The target is a bacterial DUF433 domain-containing protein.

Target sequence: MTQELLKRITIDPDICHGKPTIRGLRYPVDNMLELMASGMTMEELLADYPDLEKEDFLACINYAAKLTQIKSIYRLAS

Starting nanobody sequence: QVQLQESGGGLVQPGGSLRLSCAASGFNFEIFRMSWVRQAPGEGREWVSSIVGLSGRIYYADSVKGRFTIARDNVKNTLYLLMDSLKSDDTAVYYCARLFSSSYDPNNSWGQGTQVTVSS

Predicted complex (target, then binder):
């Protein structure tokens, strides 16, 4: 499940300046995490972004979760 | 830093029209829902209209439906509100906002506002 979800995260230098994005779409992972952190529900997110699905948002969370496992954590840009 | 700057307010006669603009910077404008919220003197803030990012879904308060048009230009990072058939009840400071689930969410961002006065 976690490995399958992470396949949804793409890094392409020609898309969003090489930032992690969802399935090659112009949806950067950091923006999706910002939306979720704002307290938007899954129902609200899917209504606002109909070309995304629940697994796309879960993929973003899983990606962030792996980043937090790094021992030398840099302060994230706000 | 999220920055929102409104312009286009002014004094107009009842039945008149105005076009508000909001220049946005400091965030990925095209992704986020953008909203107009107004506040009349001595009253709370009243949501007016929202437009969702890439999908372009549009919502209006019943009080302005059919008279106001929200639009966005994702190339220029600009939000618009075209106000037609203005009434004295539309007199307020109009705020451009990046709103999430609630207008009181601390992650919301607001402009300084632009005054619209309908003289009647």
């Amino acid at each position: 499940m976690t490995q399958e979800l992470l396949k949804r995260i793409t890094i392409d230098p020609d898309i969003c300046h090489g930032k992690p994005t969802i399935r090659g779409l112009r949806y950067p992972v950091d923006n999706m995490l910002e939306l979720m952190a704002s307290g938007m529900t899954m129902e609200e997110l899917l209504a606002d972004y109909p070309d995304l699905e629940k697994e796309d948002f879960l993929a973003c969370i899983n990606y962030a979760a792996k980043l937090t496992q790094i021992k030398s954590i840099y302060r994230l840009a706000s | 830093q999220v920055q929102l700057q409104e312009s286009g307010g002014g004094l107009v006669q009842p039945g008149g029209s105005l076009r508000l603009s909001c220049a946005a910077s400091g965030f990925n404008f095209e992704i986020f829902r953008m909203s107009w919220v107004r506040q009349a003197p001595g009253e709370g803030r009243e949501w007016v209209s929202s437009i969702v990012g890439l999908s372009g879904r549009i919502y209006y308060a019943d009080s302005v439906k059919g008279r106001f048009t929200i639009a966005r230009d994702n190339v220029k990072n600009t939000l618009y509100l075209l106000m037609d058939s203005l009434k004295s009840d539309d007199t307020a400071v109009y705020y451009c906002a990046r709103l999430f689930s609630s207008s009181y969410d601390p992650n919301n961002s607001w402009g300084q506002g632009t005054q619209v006065t309908v003289s009647s």

All structures and outcomes below are computed predictions, and none has been confirmed by experiment.

The predicted binding call for F32→S is no change. In the nanobody's CDR1, F32 rests against target N31, E34 and L35, whereas serine holds no lasting contact. Neighbouring binder I31 picks up target E34 and L35, which may offset this loss and that of nearby hydrogen bonds. The starting sequence remains the template, the design on which mutations are made.

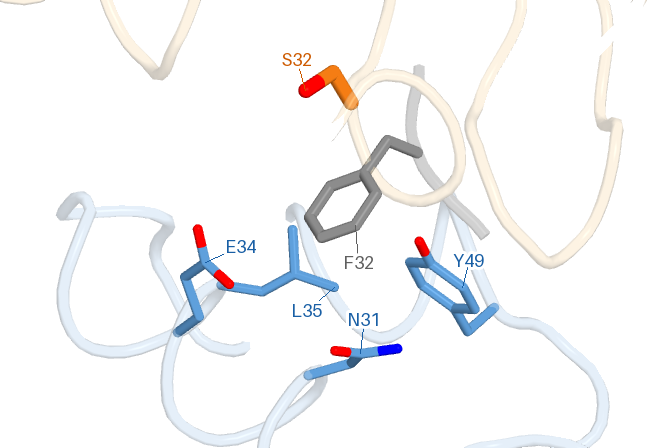
F32→S beside target N31, E34, L35 and Y49, with the old side chain gray, the new one orange and target residues blue. Throughout, dashed lines are the polar contacts of just the one model drawn; the text goes by what most predictions agree on, which may be fewer bonds.

In the computational screen, E30→Y is predicted to strengthen binding. The CDR1 glutamate only grazes target R26, while tyrosine lies against that loop residue and hydrogen-bonds to its backbone. A broad ring with a polar tip probably suits the spot because it can do both. This design becomes the template.

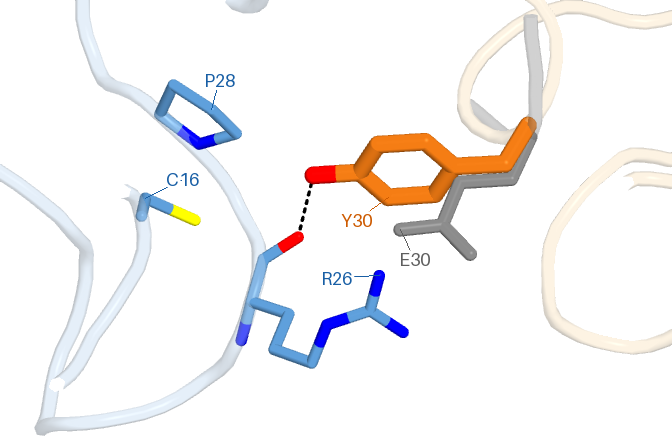
E30→Y beside target C16, R26 and P28.

Under D105→L, the modelled affinity moves upward. The CDR3 aspartate hardly reaches target S38, and leucine has no stable partner either, so local contacts do not explain the gain. Elsewhere, the backbone of binder G53 gains a hydrogen bond to target Y49. The mutation is carried forward.

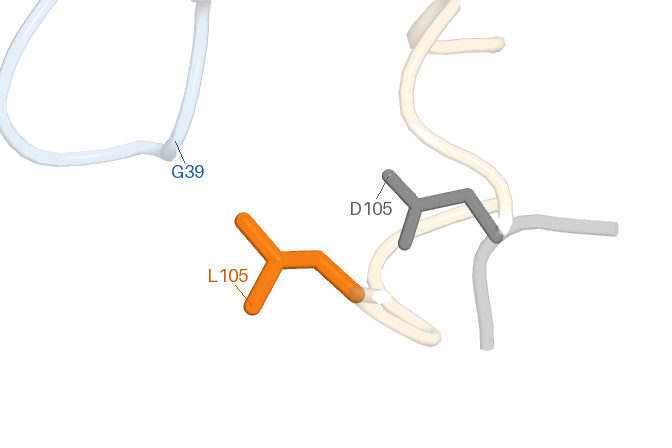
D105→L near target G39, with the old binder laid onto the new pose.

In the F100→D variant, predicted recognition of the target is far poorer than in the template. F100 in CDR3 sits against target S38 and M40, and aspartate keeps neither contact. Binder I31 and F32 also lose some packing, and binder R33 loses its salt bridge to target E44. A short, charged group seems a poor substitute for a ring beside methionine.

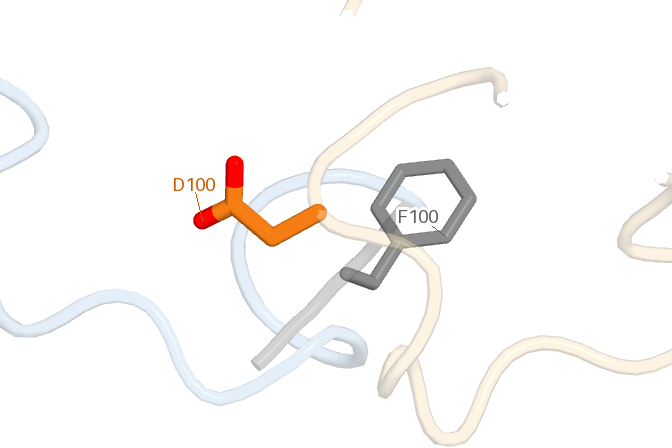
F100→D, with the old binder laid onto the new pose and no target residue close enough to draw.

As a result of F100→P, predicted affinity is lost, though less severely. Proline also gives up target S38 and M40, and the bridge from binder R33 to target E44 again disappears. Nonpolar character alone is apparently insufficient without the reach of phenylalanine, and the template keeps F100.

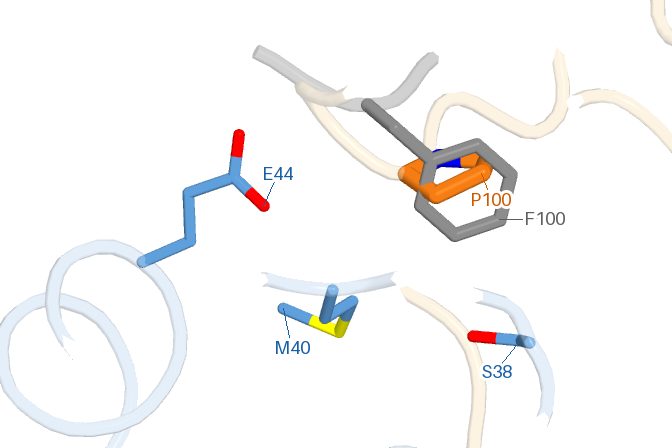
F100→P beside target S38, M40 and E44.

The computed binding call for S55→E is a gain. In CDR2, serine touches target Y49, whereas the longer glutamate leans on target Y27 and hydrogen-bonds to it. Binder N28 now engages target E34, and a backbone hydrogen bond to target Y49 passes from binder G53 to I31, so the benefit may be spread across the interface. The template now carries E30→Y + D105→L + S55→E.

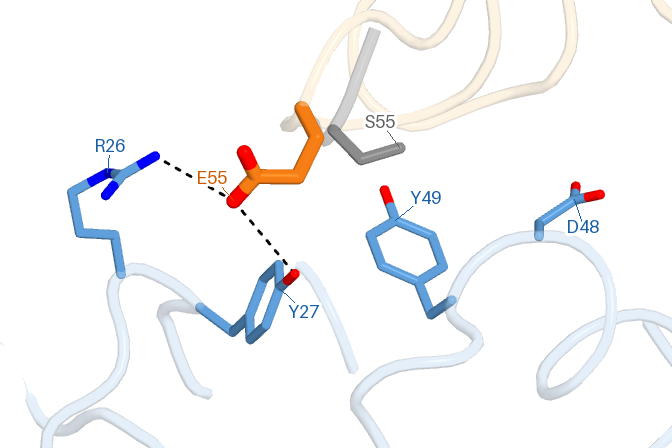
S55→E beside target R26, Y27, D48 and Y49.

The screen predicts that F32→A greatly weakens binding. In this template, binder F32 covers target L35, S38 and M40. Alanine merely brushes target Y49, the pose shifts, and binder N28 moves from target E34 to N31. Since serine is tolerated in the starting design, the ring's importance probably depends on the surrounding interface, which has since changed.

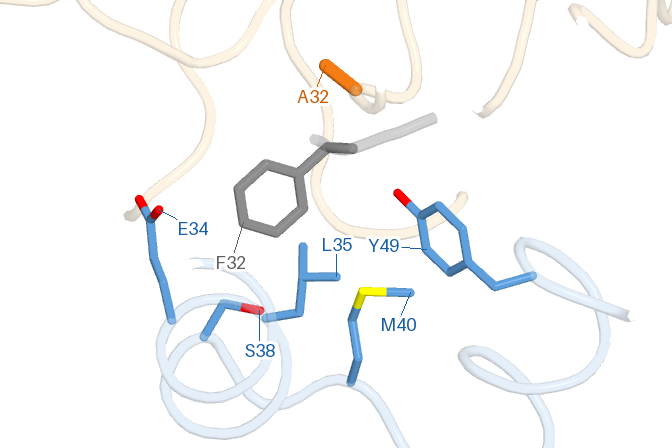
F32→A beside target E34, L35, S38, M40 and Y49.

Under F32→K, the expected affinity moves sharply downward. Lysine hydrogen-bonds to target N31 but abandons the L35, S38 and M40 patch, and the nanobody again shifts position. Its flexible, charged side chain appears unable to replace aromatic packing on this largely nonpolar surface, and F32 stays.

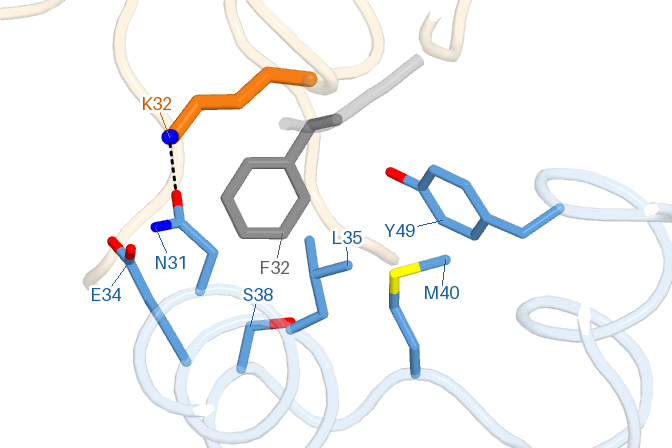
F32→K beside target N31, E34, L35, S38, M40 and Y49.

In the V52→R variant, modelled recognition is much poorer than in the template. V52 in CDR2 nestles against target D48. Arginine keeps that contact and adds a hydrogen bond to the D48 backbone, but binder N28 and I31 lose backbone hydrogen bonds and binder F32 leaves target M40. Accommodating the long side chain may cost more elsewhere than it earns locally.

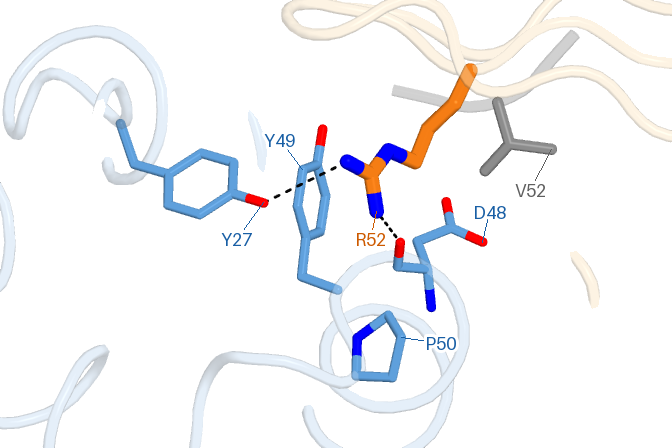
V52→R beside target Y27, D48, Y49 and P50.

As a result of V52→N, much of the predicted affinity is lost. No reliable pose emerges for this design, so what becomes of valine's contact with target D48 is unknown. Asparagine is only modestly larger than valine, which hints that shape or polarity matters as well as size.

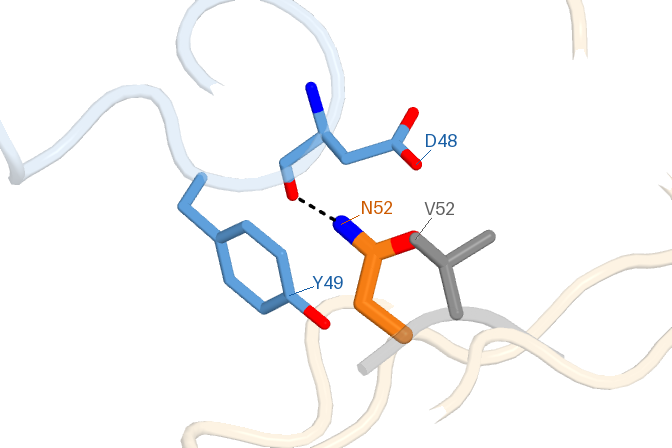
V52→N beside target D48 and Y49.

The predicted binding call for V52→L is a large loss. Leucine still touches target D48, and binder S101 gains hydrogen bonds to target E44, yet the same CDR1 contacts vanish as with arginine. Even a conservative replacement fares badly, suggesting that valine's compact shape, branched close to the backbone, is what fits.

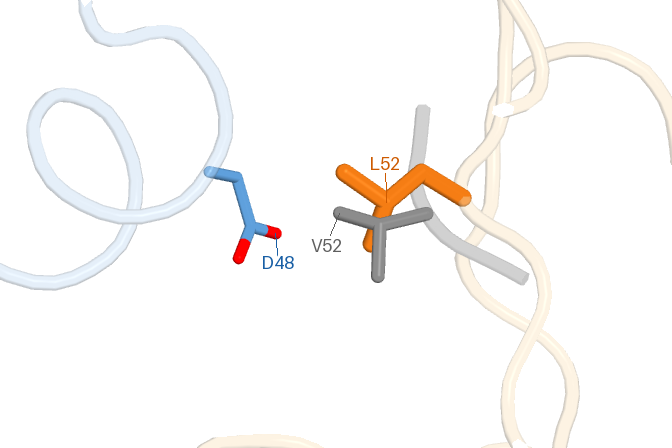
V52→L beside target D48.

In the screen, V52→Y is predicted to weaken binding severely. Tyrosine preserves the contact with target D48, but binder N28 and L54 lose backbone hydrogen bonds to target E34 and Y49, respectively, and binder F32 parts from target M40. The cost again seems to fall elsewhere in the interface. The template retains V52.

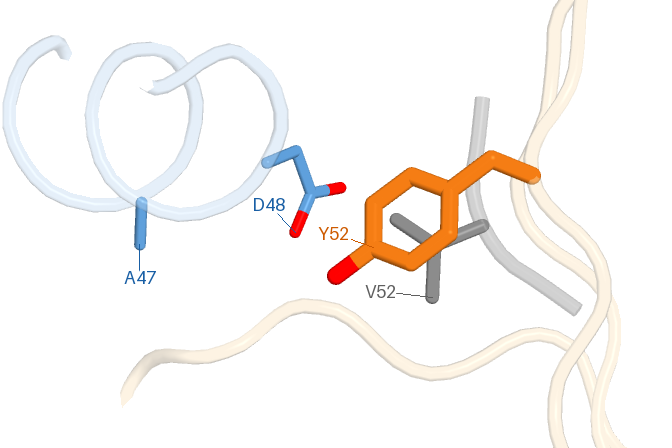
V52→Y beside target A47 and D48.

Under N28→D, the computed affinity hardly moves. The CDR1 asparagine hydrogen-bonds to target E34 through both side chain and backbone. In a shifted pose, aspartate instead forms a salt bridge with target K19 and a hydrogen bond with target N31, while sitting near the like charge of target D30. These gains and costs plausibly cancel, and the template is unchanged.

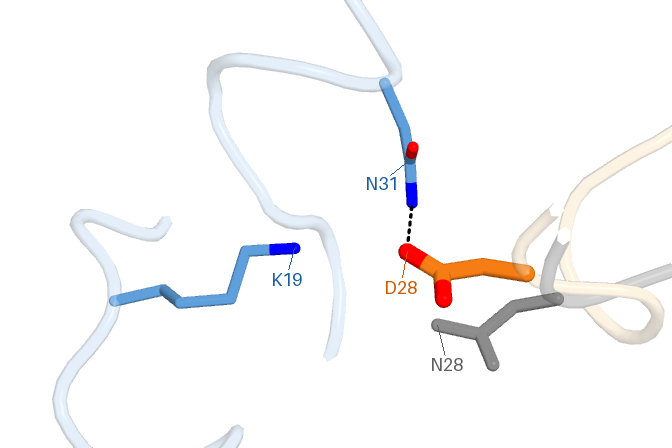
N28→D beside target K19 and N31, with the old binder laid onto the new pose.

In the N107→P variant, predicted recognition falls far below that of the template. N107 in CDR3 only skims target G39, and proline makes no persistent contact. The pose nevertheless shifts, and binder N28 lets go of target E34. Proline restricts the backbone and lacks an amide hydrogen, so an altered loop shape is a possible cause.

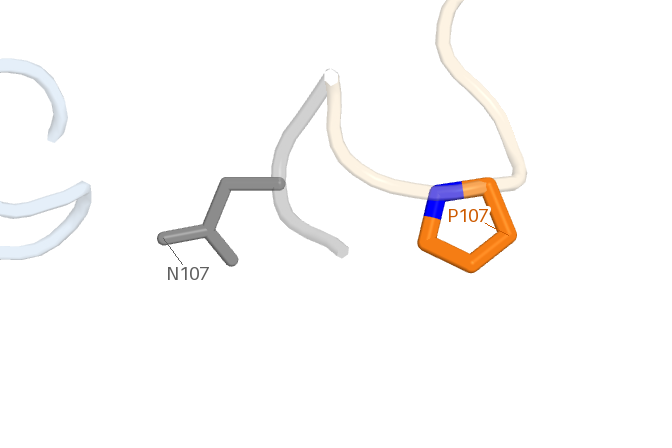
N107→P, with the old binder laid onto the new pose and no target residue near enough to show.

As a result of I31→V, modelled affinity is lost. I31 in CDR1 spans target N31, E34 and L35 on a helix. Valine keeps N31, L35 and the backbone hydrogen bond to target Y49, but no longer reaches E34. Although binder F32 picks up that contact, the shorter side chain probably fills the site less well.

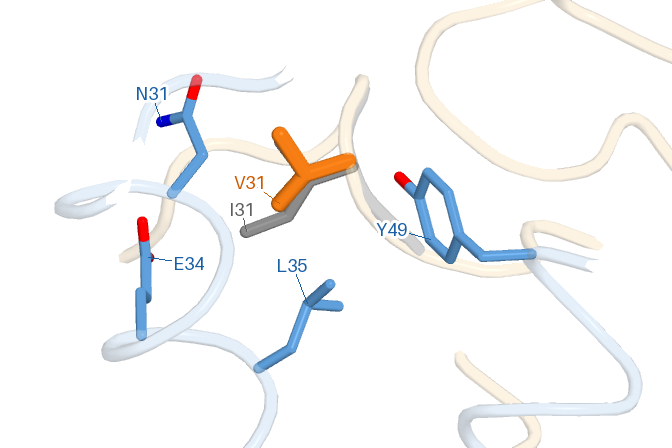
I31→V beside target N31, E34, L35 and Y49.

The computed binding call for I31→W is a large loss. This design cannot be placed on the target with confidence, so its contacts offer no explanation. Tryptophan may simply be too bulky for the space isoleucine occupies between the target helix and Y49. I31 stays.

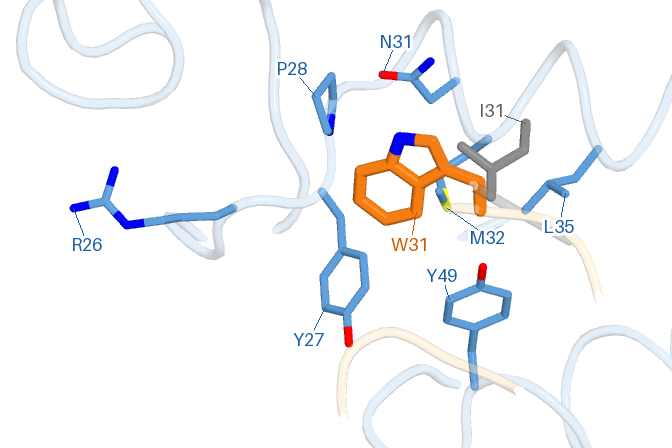
I31→W beside target R26, Y27, P28, N31, M32, L35 and Y49.

The screen predicts that R57→M leaves binding about the same. R57 in CDR2 lies along target P50 and forms a salt bridge with target D51, while methionine keeps only the P50 contact. The pose shifts, binder N28 trades target E34 for N31, and binder Y30 regains target R26, which may compensate for the missing bridge. The mutation is not carried forward.

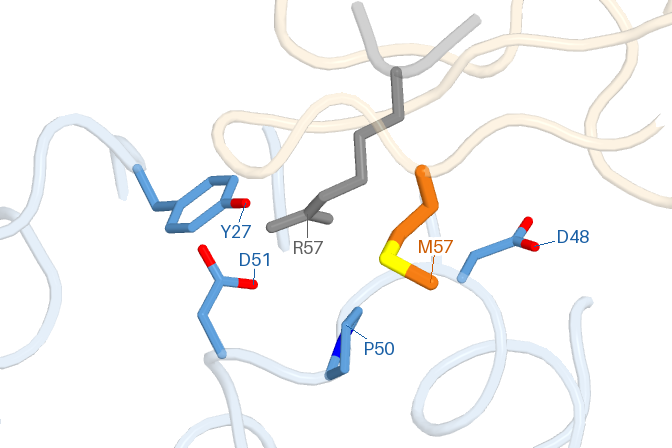
R57→M beside target Y27, D48, P50 and D51.

The best design in the series is E30→Y + S55→E + D105→L. It is predicted to bind far better than the starting nanobody, and its interface is modelled with moderate confidence.

Final sequence: QVQLQESGGGLVQPGGSLRLSCAASGFNFYIFRMSWVRQAPGEGREWVSSIVGLEGRIYYADSVKGRFTIARDNVKNTLYLLMDSLKSDDTAVYYCARLFSSSYLPNNSWGQGTQVTVSS

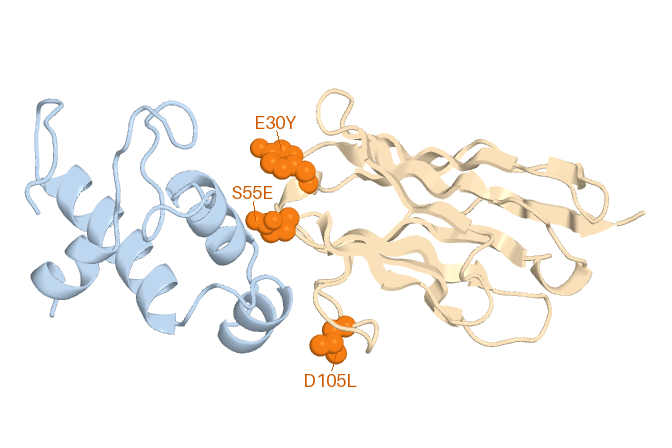
The whole final complex, with the target pale blue, the binder pale orange and the side chains changed by E30→Y + S55→E + D105→L as orange spheres.

Against this target, the predictions favor closely fitted nonpolar side chains at binder positions 31, 32, 52 and 100. Isoleucine at 31 suits the target helix at N31, E34 and L35. Phenylalanines at 32 and 100 share target S38 and M40, with the former also reaching L35 and the latter E44. Position 52, against target D48, prefers compact valine to every replacement tried.

Around this core, binder R33 pairs with target D48 and binder L54 rests on target Y27 and Y49, though neither position is varied here. The predictions favor glutamate at 55, long enough to hydrogen-bond to target Y27. They also favor tyrosine at 30 and leucine at 105, although neither holds a steady contact in the final model. Positions 28 and 57 have some freedom, accepting aspartate and methionine, respectively, with a shift in pose.

The predictions argue against removing the rings at 32 and 100 from this interface, shrinking or greatly enlarging I31, replacing V52, or putting proline at 100 or 107. They also give little reason to pursue a new hydrogen bond when it comes at the expense of the existing packing.